The target is a VOC family protein from a Clostridiales bacterium, possibly a single domain of it. Its site is made mostly of loops, with some strand and helix, and the binder is an antibody Fv.

Target sequence: MLKGLHHIAILASDRAETLAFYEALGFVVTENHVRAERKDEIIFMEQAGVVLELFISAGNPPRVSFPEAYGLRHVAFRVEDASAAREVLIRKGYAPQELRHDTFTGDAMFFVMDPDGLPIEIHE

Starting Fv: VH: EVKLVESGGGLVKPGGSLKLSCAASGFDIDDYWMSWIRQTPEKRLEWVATINPNGDYTYYPDSVKGRFTISKDNARNTLYLQMSSLRSGDTALYYCTRSKHTHYGMDVWGQGTTVTVSS VL: DVLMTQTPLSLPVSLGDQASISCRSSQSLDDDFYVVFIEWYLQKPGQSPKLLIYKITRRASGVPDRFSGSGSGTDFTLKISRVEAEDLGVYYCFQTGGGNNTFGSGTKLEIK

Computed backbone of the complex, before any changes:
């Protein structure tokens, strides 16, 4: 039935900060569509077969992180070297959480929040 | 010049009502998140209400929920706070503020309007 | 409601000193996914508060780089590397993302 992941859609508030964050992870803009009557913009970013569909809109409610609600908890991306990726994000002025190890596999991983508080897991 | 000017403060008895206004100039409030913040006589700052750019989402702390209503008139570029069932604890200097988005900080504040709730 | 406790309540300094102001959230993080954003404001005598820092570490436009924010979990700090006369006043932290938005109690930065 399913053939693979087509895309992930993400609501975001600020165009410049959102693009900068996902560019720091290695995504590049491939396409954008301004929707003047809806007062938003759809931006596609891609890396390594992953497609992000970003909805840039200033007026949406903030993401609820506490108490936890049902639904998508985080998105995880694979990297070759989690420690090196973490240091890059620190140099770019982001605040990734401490490096730790997956309790099931032992692989290195950490979390960093996107500009609207979406947890992004970086995992070897 | 980006500017916010509050008005409508005054002396009111407990249980009374009052409507505050905030006139914005130099920008369109329909592009921004707008809030009311109050400063008590003890100099504590308290968040009171927030409204999104379109005016269709409003947020309040439990202390004022059901008593206060934030609203805006984008055509007049004006923010409002309708206060009812006023208590002595609502005595404060009421500021109007703007933010470009949630979590981006309140980058413009008015000078405030004083509300005094006293018997 | 999340309470924000600031320390110290009063911070006497000499001009040129480093200053450090702490803000602690009453809500403990039991989960890796609890996201709290901290803002810092300065209220100079007779003025409205002014934004210094948002999202824990980001300086607002026009804020000098002698101001820096840091922290995680429940503990957050504003540092001023060299205090100048225009830095005097009351500093407030402000949290968002914990359900309600709440200010700290304030820290008065004043001359010894």
């Amino acid at each position: 039935m399913l053939k693979g992941l087509h895309h992930i859609a993400i609501l975001a508030s600020d165009r410049a900060e959102t693009l900068a964050f996902y560019e720091a992870l290695g995504f590049v803009v491939t396409e954008n569509h301004v929707r003047a009557e809806r007062k938003d913009e759809i931006i596609f970013m891609e890396q390594a077969g992953v497609v992000l569909e970003l909805f840039i809109s200033a007026g949406n409610p903030p993401r609820v992180s506490f108490p936890e609600a049902y639904g998508l908890r985080h998105v995880a991306f694979r990297v070759e070297d989690a420690s090196a990726a973490r240091e890059v994000l620190i140099r770019k002025g982001y605040a990734p959480q401490e490096l730790r190890h997956d309790t099931f596999t032992g692989d290195a991983m950490f979390f960093v929040m996107d500009p609207d508080g979406l947890p992004i897991e970086i995992h070897e | 010049e980006v500017k916010l000017v509050e008005s409508g403060g005054g002396l009111v008895k407990p249980g009374g009502s009052l409507k505050l206004s905030c006139a914005a100039s130099g920008f369109d409030i329909d592009d921004y998140w707008m809030s009311w913040i109050r400063q008590t006589p003890e100099k504590r700052l308290e968040w009171v209400a927030t409204i999104n750019p379109n005016g269709d989402y409003t947020y309040y702390p439990d202390s004022v929920k059901g008593r206060f209503t934030i609203s805006k008139d984008n055509a007049r570029n004006t923010l409002y706070l309708q206060m009812s069932s006023l208590r002595s604890g609502d005595t404060a200097l009421y500021y109007c503020t703007r933010s470009k988005h949630t979590h981006y900080g309140m980058d413009v504040w008015g000078q405030g309007t004083t509300v005094t709730v006293s018997s | 409601d999340v309470l924000m406790t600031q320390t110290p309540l009063s911070l006497p300094v000499s001009l040129g000193d480093q200053a450090s102001i702490s803000c602690r959230s009453s809500q403990s993080l039991d989960d890796d996914f609890y996201v709290v954003f901290i803002e810092w404001y300065l209220q100079k005598p007779g003025q409205s508060p002014k934004l210094l820092i948002y999202k824990i570490t980001r300086r607002a436009s026009g804020v000098p780089d002698r101001f820096s924010g840091s922290g995680s979990g429940t503990d957050f700090t504003l540092k001023i590397s060299r205090v100048e006369a225009e830095d005097l006043g009351v500093y407030y932290c402000f949290q968002t993302g914990g359900g309600n938005n709440t200010f700290g109690s304030g820290t008065k930065l004043e001359i010894k």

Binder residues are marked HC (heavy chain) or LC (light chain), and unmarked residues belong to the target. Numbering is sequential along each chain. All structures and binding changes here are computed predictions, not observations. Each round modifies the parent sequence, meaning the best design so far.

Round 1 tries LC Y54K at a framework tyrosine that hydrogen bonds to Glu17. The complex is predicted to form about as readily, and the parent sequence stays. The lysine only grazes Glu17, suggesting that the hydrogen bond is dispensable.

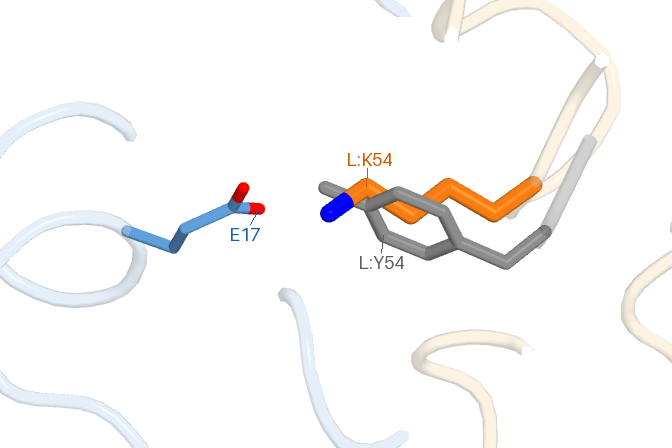
LC Y54K beside Glu17, with the old side chain gray, the new one orange and target residues blue. The close-ups each come from a single predicted structure, whose polar contacts are dashed; the text follows the consensus of the predictions, so the two can differ.

Round 2 is HC N52L + H101K. HC Asn52 hydrogen bonds to the Gly59 backbone, while HC His101 lies against Ser13, Asp14 and Ala58 and hydrogen bonds to Asp14. In prediction, the pair falls far below the parent sequence and is dropped. No reliable pose emerges. Leucine cannot make the asparagine's hydrogen bond, but either replacement could be responsible.

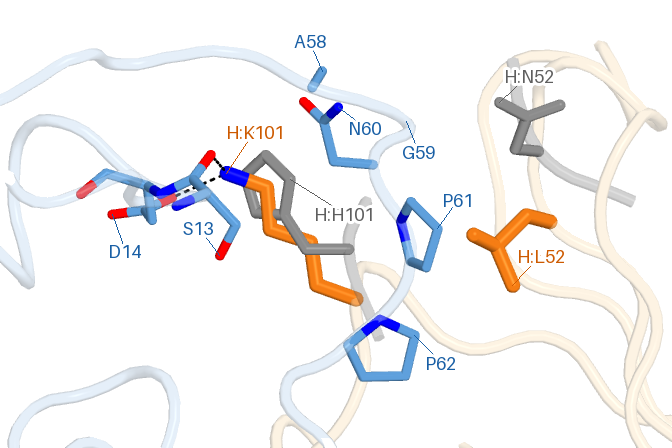
HC N52L + H101K with Ser13, Asp14 and Ala58 through Pro62.

Round 3 introduces LC F37R where the CDR-L1 phenylalanine rests on Asp116 and Gly117. Predicted binding is greatly weakened, so the phenylalanine stays. The variant cannot be placed with confidence. Despite the nearby aspartate, this spot may need a nonpolar face more than a positive charge.

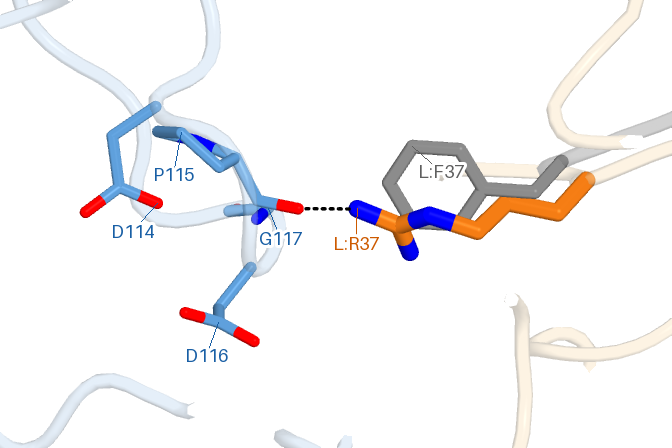
LC F37R with Asp114 through Gly117.

Round 4 tests LC D32G. The aspartate forms a salt bridge with Arg100, and its backbone hydrogen bonds to Gln97. The complex is predicted to form more readily, and this becomes the parent sequence. Glycine only brushes Arg73, but contacts shift elsewhere: LC Phe37 reaches Met113, LC Ile56 meets Ala95 and LC Arg58 pairs with Glu17. LC Asp31 escapes the like charge of Glu68, while LC Val35 loses its backbone hydrogen bond to Ser65. A more flexible CDR-L1 may let the chain settle better.

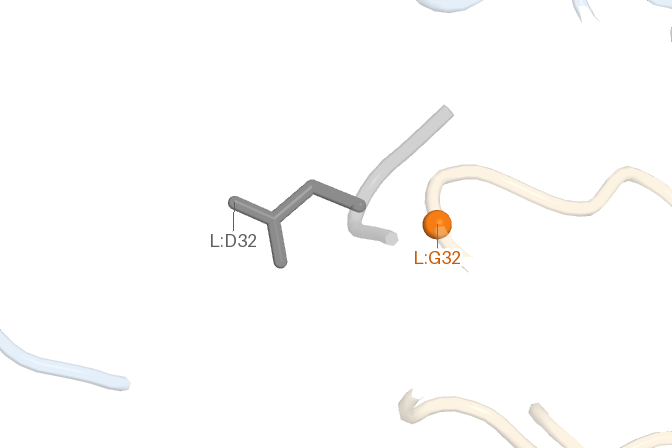
LC D32G, with the earlier binder overlaid on the variant's pose and no target residue near enough to draw.

Round 5 makes HC H101R at the CDR-H3 histidine touching Ser13, Asp14 and Ala58. The variant is predicted to underperform the parent sequence badly and is set aside. It has no dependable pose, so arginine may be too long for this spot, even with Asp14 nearby.

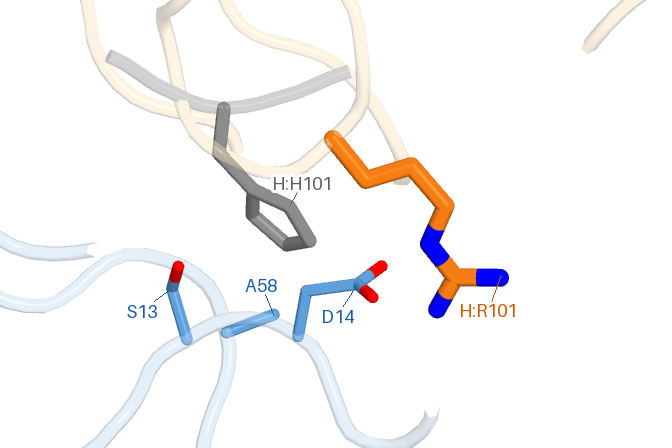
HC H101R overlaid on the earlier design's pose, with Ser13, Asp14 and Ala58.

Round 6 puts HC Y57R into CDR-H2, where the tyrosine lies on Pro61. Modelled binding is much weaker, and the replacement is discarded. Arginine still touches Pro61, so the contacts do not explain the drop.

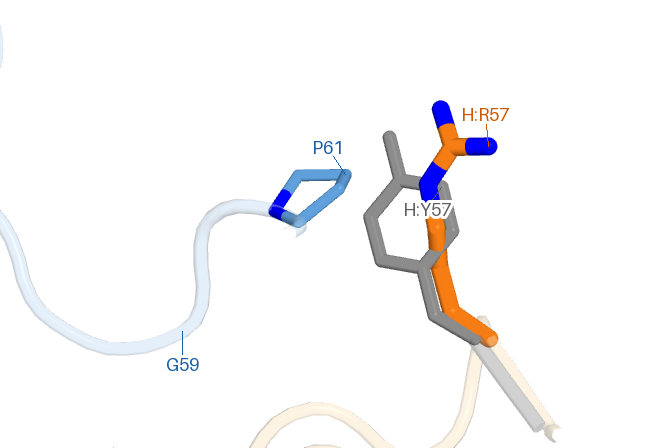
HC Y57R with Gly59 and Pro61.

Round 7 tries HC H101L, again at the histidine against Ser13, Asp14 and Ala58. The complex is predicted to form far less readily, so histidine stays. Leucine touches the same residues. Elsewhere, some hydrogen bonds appear, while others of the parent's contacts go, including LC Phe37 with Met113. A purely nonpolar side chain probably suits the polar Ser13 and Asp14 poorly.

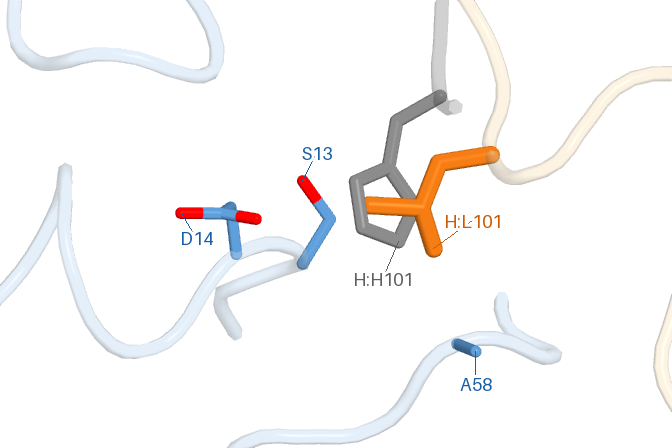
HC H101L with Ser13, Asp14 and Ala58.

Round 8 combines LC F33L + T57V. LC Phe33 contacts Arg73, Phe111, Met113 and Pro119, and LC Thr57 hydrogen bonds to the Gly93 backbone. The pair is predicted to outperform the parent sequence and is carried forward. The leucine sits against Glu68 and Arg73, the valine lies on Tyr94 and Ala95, and LC Val35 picks up Pro119. Nonpolar contact with Tyr94 and Ala95 plausibly helps, though the two effects are not separated here.

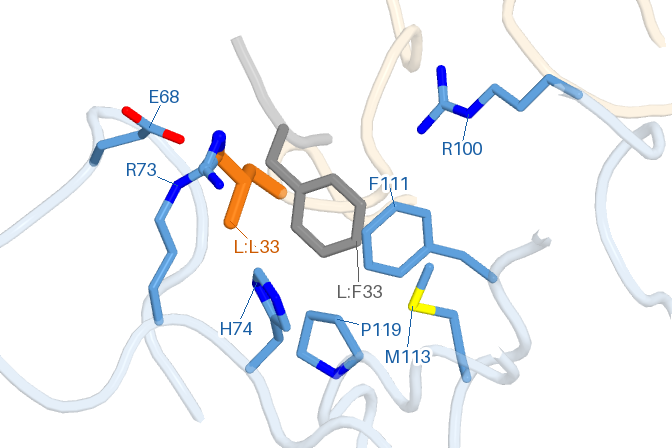
LC F33L with Glu68, Arg73, His74, Arg100, Phe111, Met113 and Pro119.

Round 9 introduces HC H101S. In this parent sequence the histidine touches Ser13, Asp14 and Ala58 and hydrogen bonds to Asp14. Predicted binding is essentially unchanged, and histidine is retained. Serine hydrogen bonds to Ser13 instead. Set against arginine and leucine, this suggests that the position needs a compact polar group and does not need the ring.

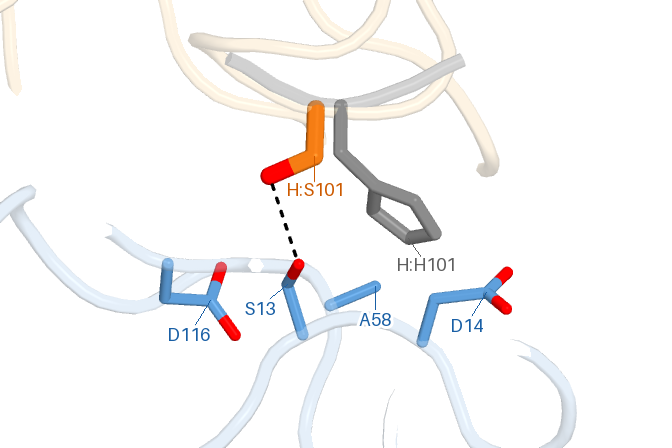
HC H101S with Ser13, Asp14, Ala58 and Asp116.

Round 10 tests HC W33F + LC F37K. The tryptophan hydrogen bonds to the Ala58 backbone and covers Gly59 and Asn60, while LC Phe37 touches Met113 and Gly117. The complex is expected to form far less readily, and neither replacement is kept. The pose is too uncertain to read. Lysine may repeat arginine's problem at LC 37, but the smaller ring at HC 33 could also contribute.

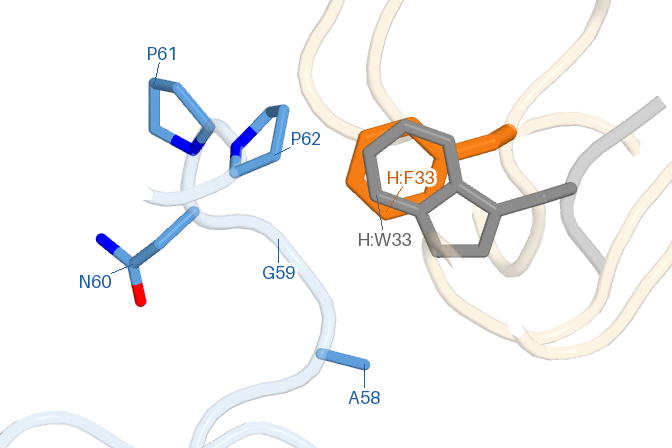
HC W33F with Ala58 through Pro62.

Round 11 is HC P53Q + LC R58G. The proline rests on Gly59, and the arginine forms a salt bridge with Glu17 and a hydrogen bond to the Gly93 backbone. The variant is predicted to underperform the parent sequence and is dropped. Glutamine touches Ala58 and hydrogen bonds to its backbone, but glycine makes no lasting contact. Losing the arginine's interactions is a likely cost, as perhaps is losing the proline's rigidity.

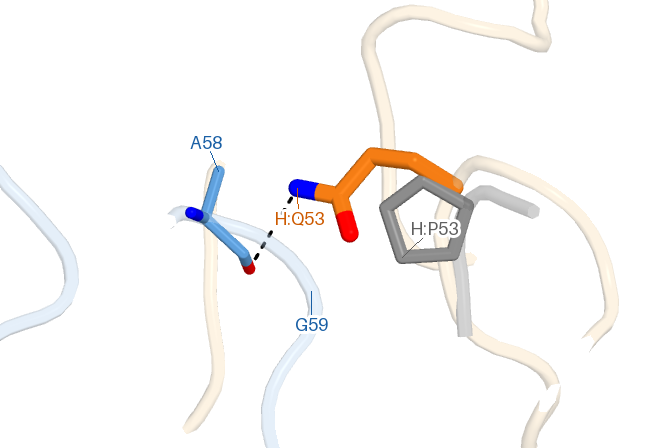
HC P53Q with Ala58 and Gly59.

Round 12 introduces LC Y34R + N100I. The tyrosine lies on Phe66, while the CDR-L3 asparagine has no steady contact with the target. Predicted binding improves, and both replacements join the parent sequence. Arginine keeps the Phe66 contact, and isoleucine stays off the target. LC Tyr54 and LC Lys55 engage Glu17, and HC Tyr104 regains Asp14, although HC Trp33 loses its hydrogen bond and HC His103 leaves Asp116. A cation against an aromatic ring can be favorable, but neither replacement can be credited alone.

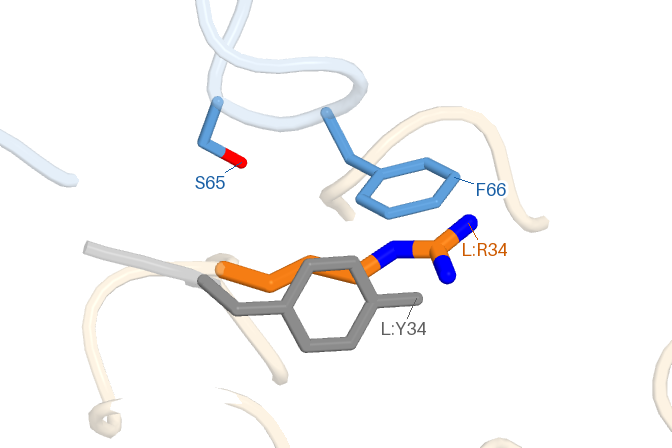
LC Y34R with Ser65 and Phe66.

Round 13 makes HC H103Y at a CDR-H3 histidine that only skims Pro62. The complex is predicted to form more readily, and the replacement is adopted. Tyrosine lies against Asp116, while LC Lys55 loses its salt bridge with Glu17. The larger ring probably fills space that histidine leaves open.

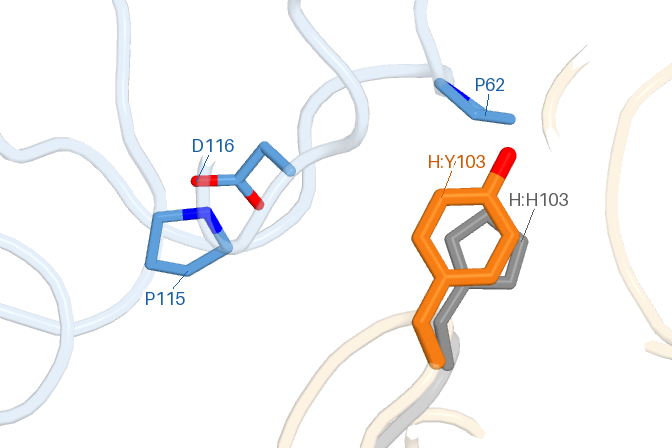
HC H103Y with Pro62, Pro115 and Asp116.

Round 14 pairs HC P53A + LC K55Y. The proline touches Gly59, and the lysine lies along Pro115 and hydrogen bonds to its backbone. The variant is predicted to trail the parent sequence and is not kept. Alanine hardly reaches Ala58 and Gly59, and HC Trp33 shifts from Gly59 toward Ala58 and Pro61. The tyrosine contacts Tyr94 and hydrogen bonds to the Met113 backbone. These gains may not repay the weakened contact with Gly59 and Pro115.

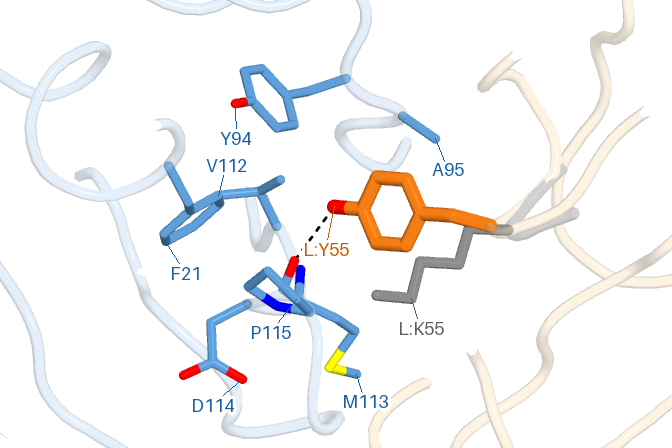
LC K55Y with Phe21, Tyr94, Ala95 and Val112 through Pro115.

Round 15 tries the reversion LC L33F, with the leucine now touching Arg73, Phe111 and Pro119. Modelled binding is about the same, so leucine stays. Phenylalanine keeps these contacts and adds His74. This hints that LC T57V drives the gain in round 8, although the parent sequence has changed since.

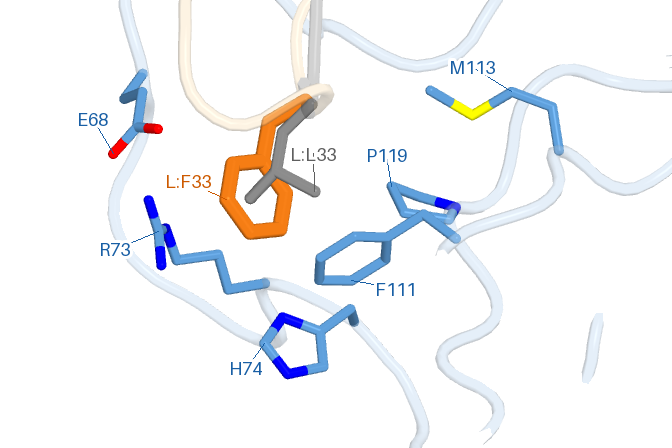
LC L33F with Glu68, Arg73, His74, Phe111, Met113 and Pro119.

Round 16 tests LC L33Y at the same leucine against Arg73, Phe111 and Pro119. The complex is predicted to form about as readily, leaving the parent sequence in place. Tyrosine covers the same patch and hydrogen bonds to Arg73 and His74. Those bonds may merely replace ones to water.

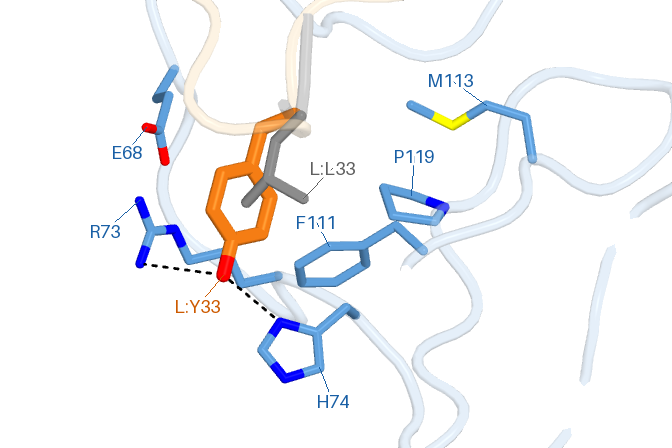
LC L33Y with Glu68, Arg73, His74, Phe111, Met113 and Pro119.

Round 17 is HC Y57K + LC L33I. The tyrosine lies on Pro61, and the leucine on Arg73, Phe111 and Pro119. The pair is predicted to match the parent sequence and is not adopted. Both new side chains keep those contacts, and HC Tyr103 adds Pro62. Since lysine is tolerated here, positive charge alone is unlikely to explain arginine's result in round 6.

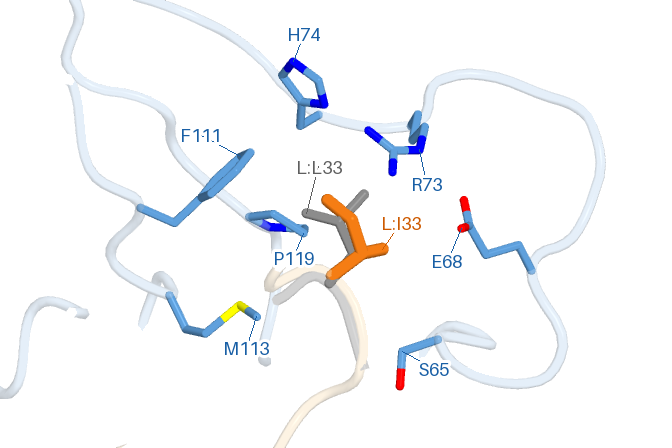
LC L33I with Ser65, Glu68, Arg73, His74, Phe111, Met113 and Pro119.

The best design is the one from round 13, carrying HC H103Y and LC D32G + F33L + Y34R + T57V + N100I. It is predicted to bind far better than the starting Fv, with a confidently modelled interface.

Final Fv: VH: EVKLVESGGGLVKPGGSLKLSCAASGFDIDDYWMSWIRQTPEKRLEWVATINPNGDYTYYPDSVKGRFTISKDNARNTLYLQMSSLRSGDTALYYCTRSKHTYYGMDVWGQGTTVTVSS VL: DVLMTQTPLSLPVSLGDQASISCRSSQSLDDGLRVVFIEWYLQKPGQSPKLLIYKIVRRASGVPDRFSGSGSGTDFTLKISRVEAEDLGVYYCFQTGGGINTFGSGTKLEIK

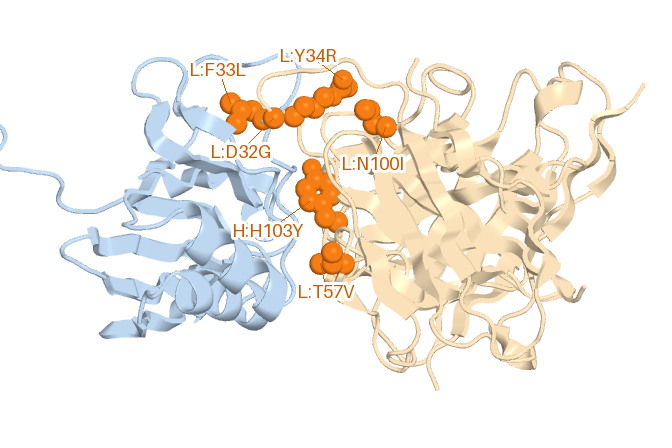
The final complex, with the target pale blue, the binder pale orange and side chains that differ from the start as orange spheres.

On the heavy chain, the predictions favor a compact polar residue, histidine or serine, at HC 101 beside Ser13 and Asp14, and tyrosine at HC 103 against Asp116. HC Trp33, HC Asn52 and HC Pro53 hold the loop around Gly59 and seem worth keeping, though each is changed only alongside another replacement.

On the light chain, they favor glycine at LC 32, phenylalanine at LC 37 against Met113, and probably valine at LC 57 on Tyr94 and Ala95. LC 33 accepts aliphatic or aromatic side chains over Phe111 and Pro119. Arginine at LC 34 against Phe66 is supported only together with LC Ile100. LC Lys55 on Pro115 and LC Arg58 beside Glu17 also appear useful, again on evidence from paired replacements.

The predictions disfavor arginine or leucine at HC 101 and arginine at HC 57 or LC 37, and lysine at HC 101 or LC 37 is suspect. Above all, they argue against adding a positive charge simply because an acidic target residue is close.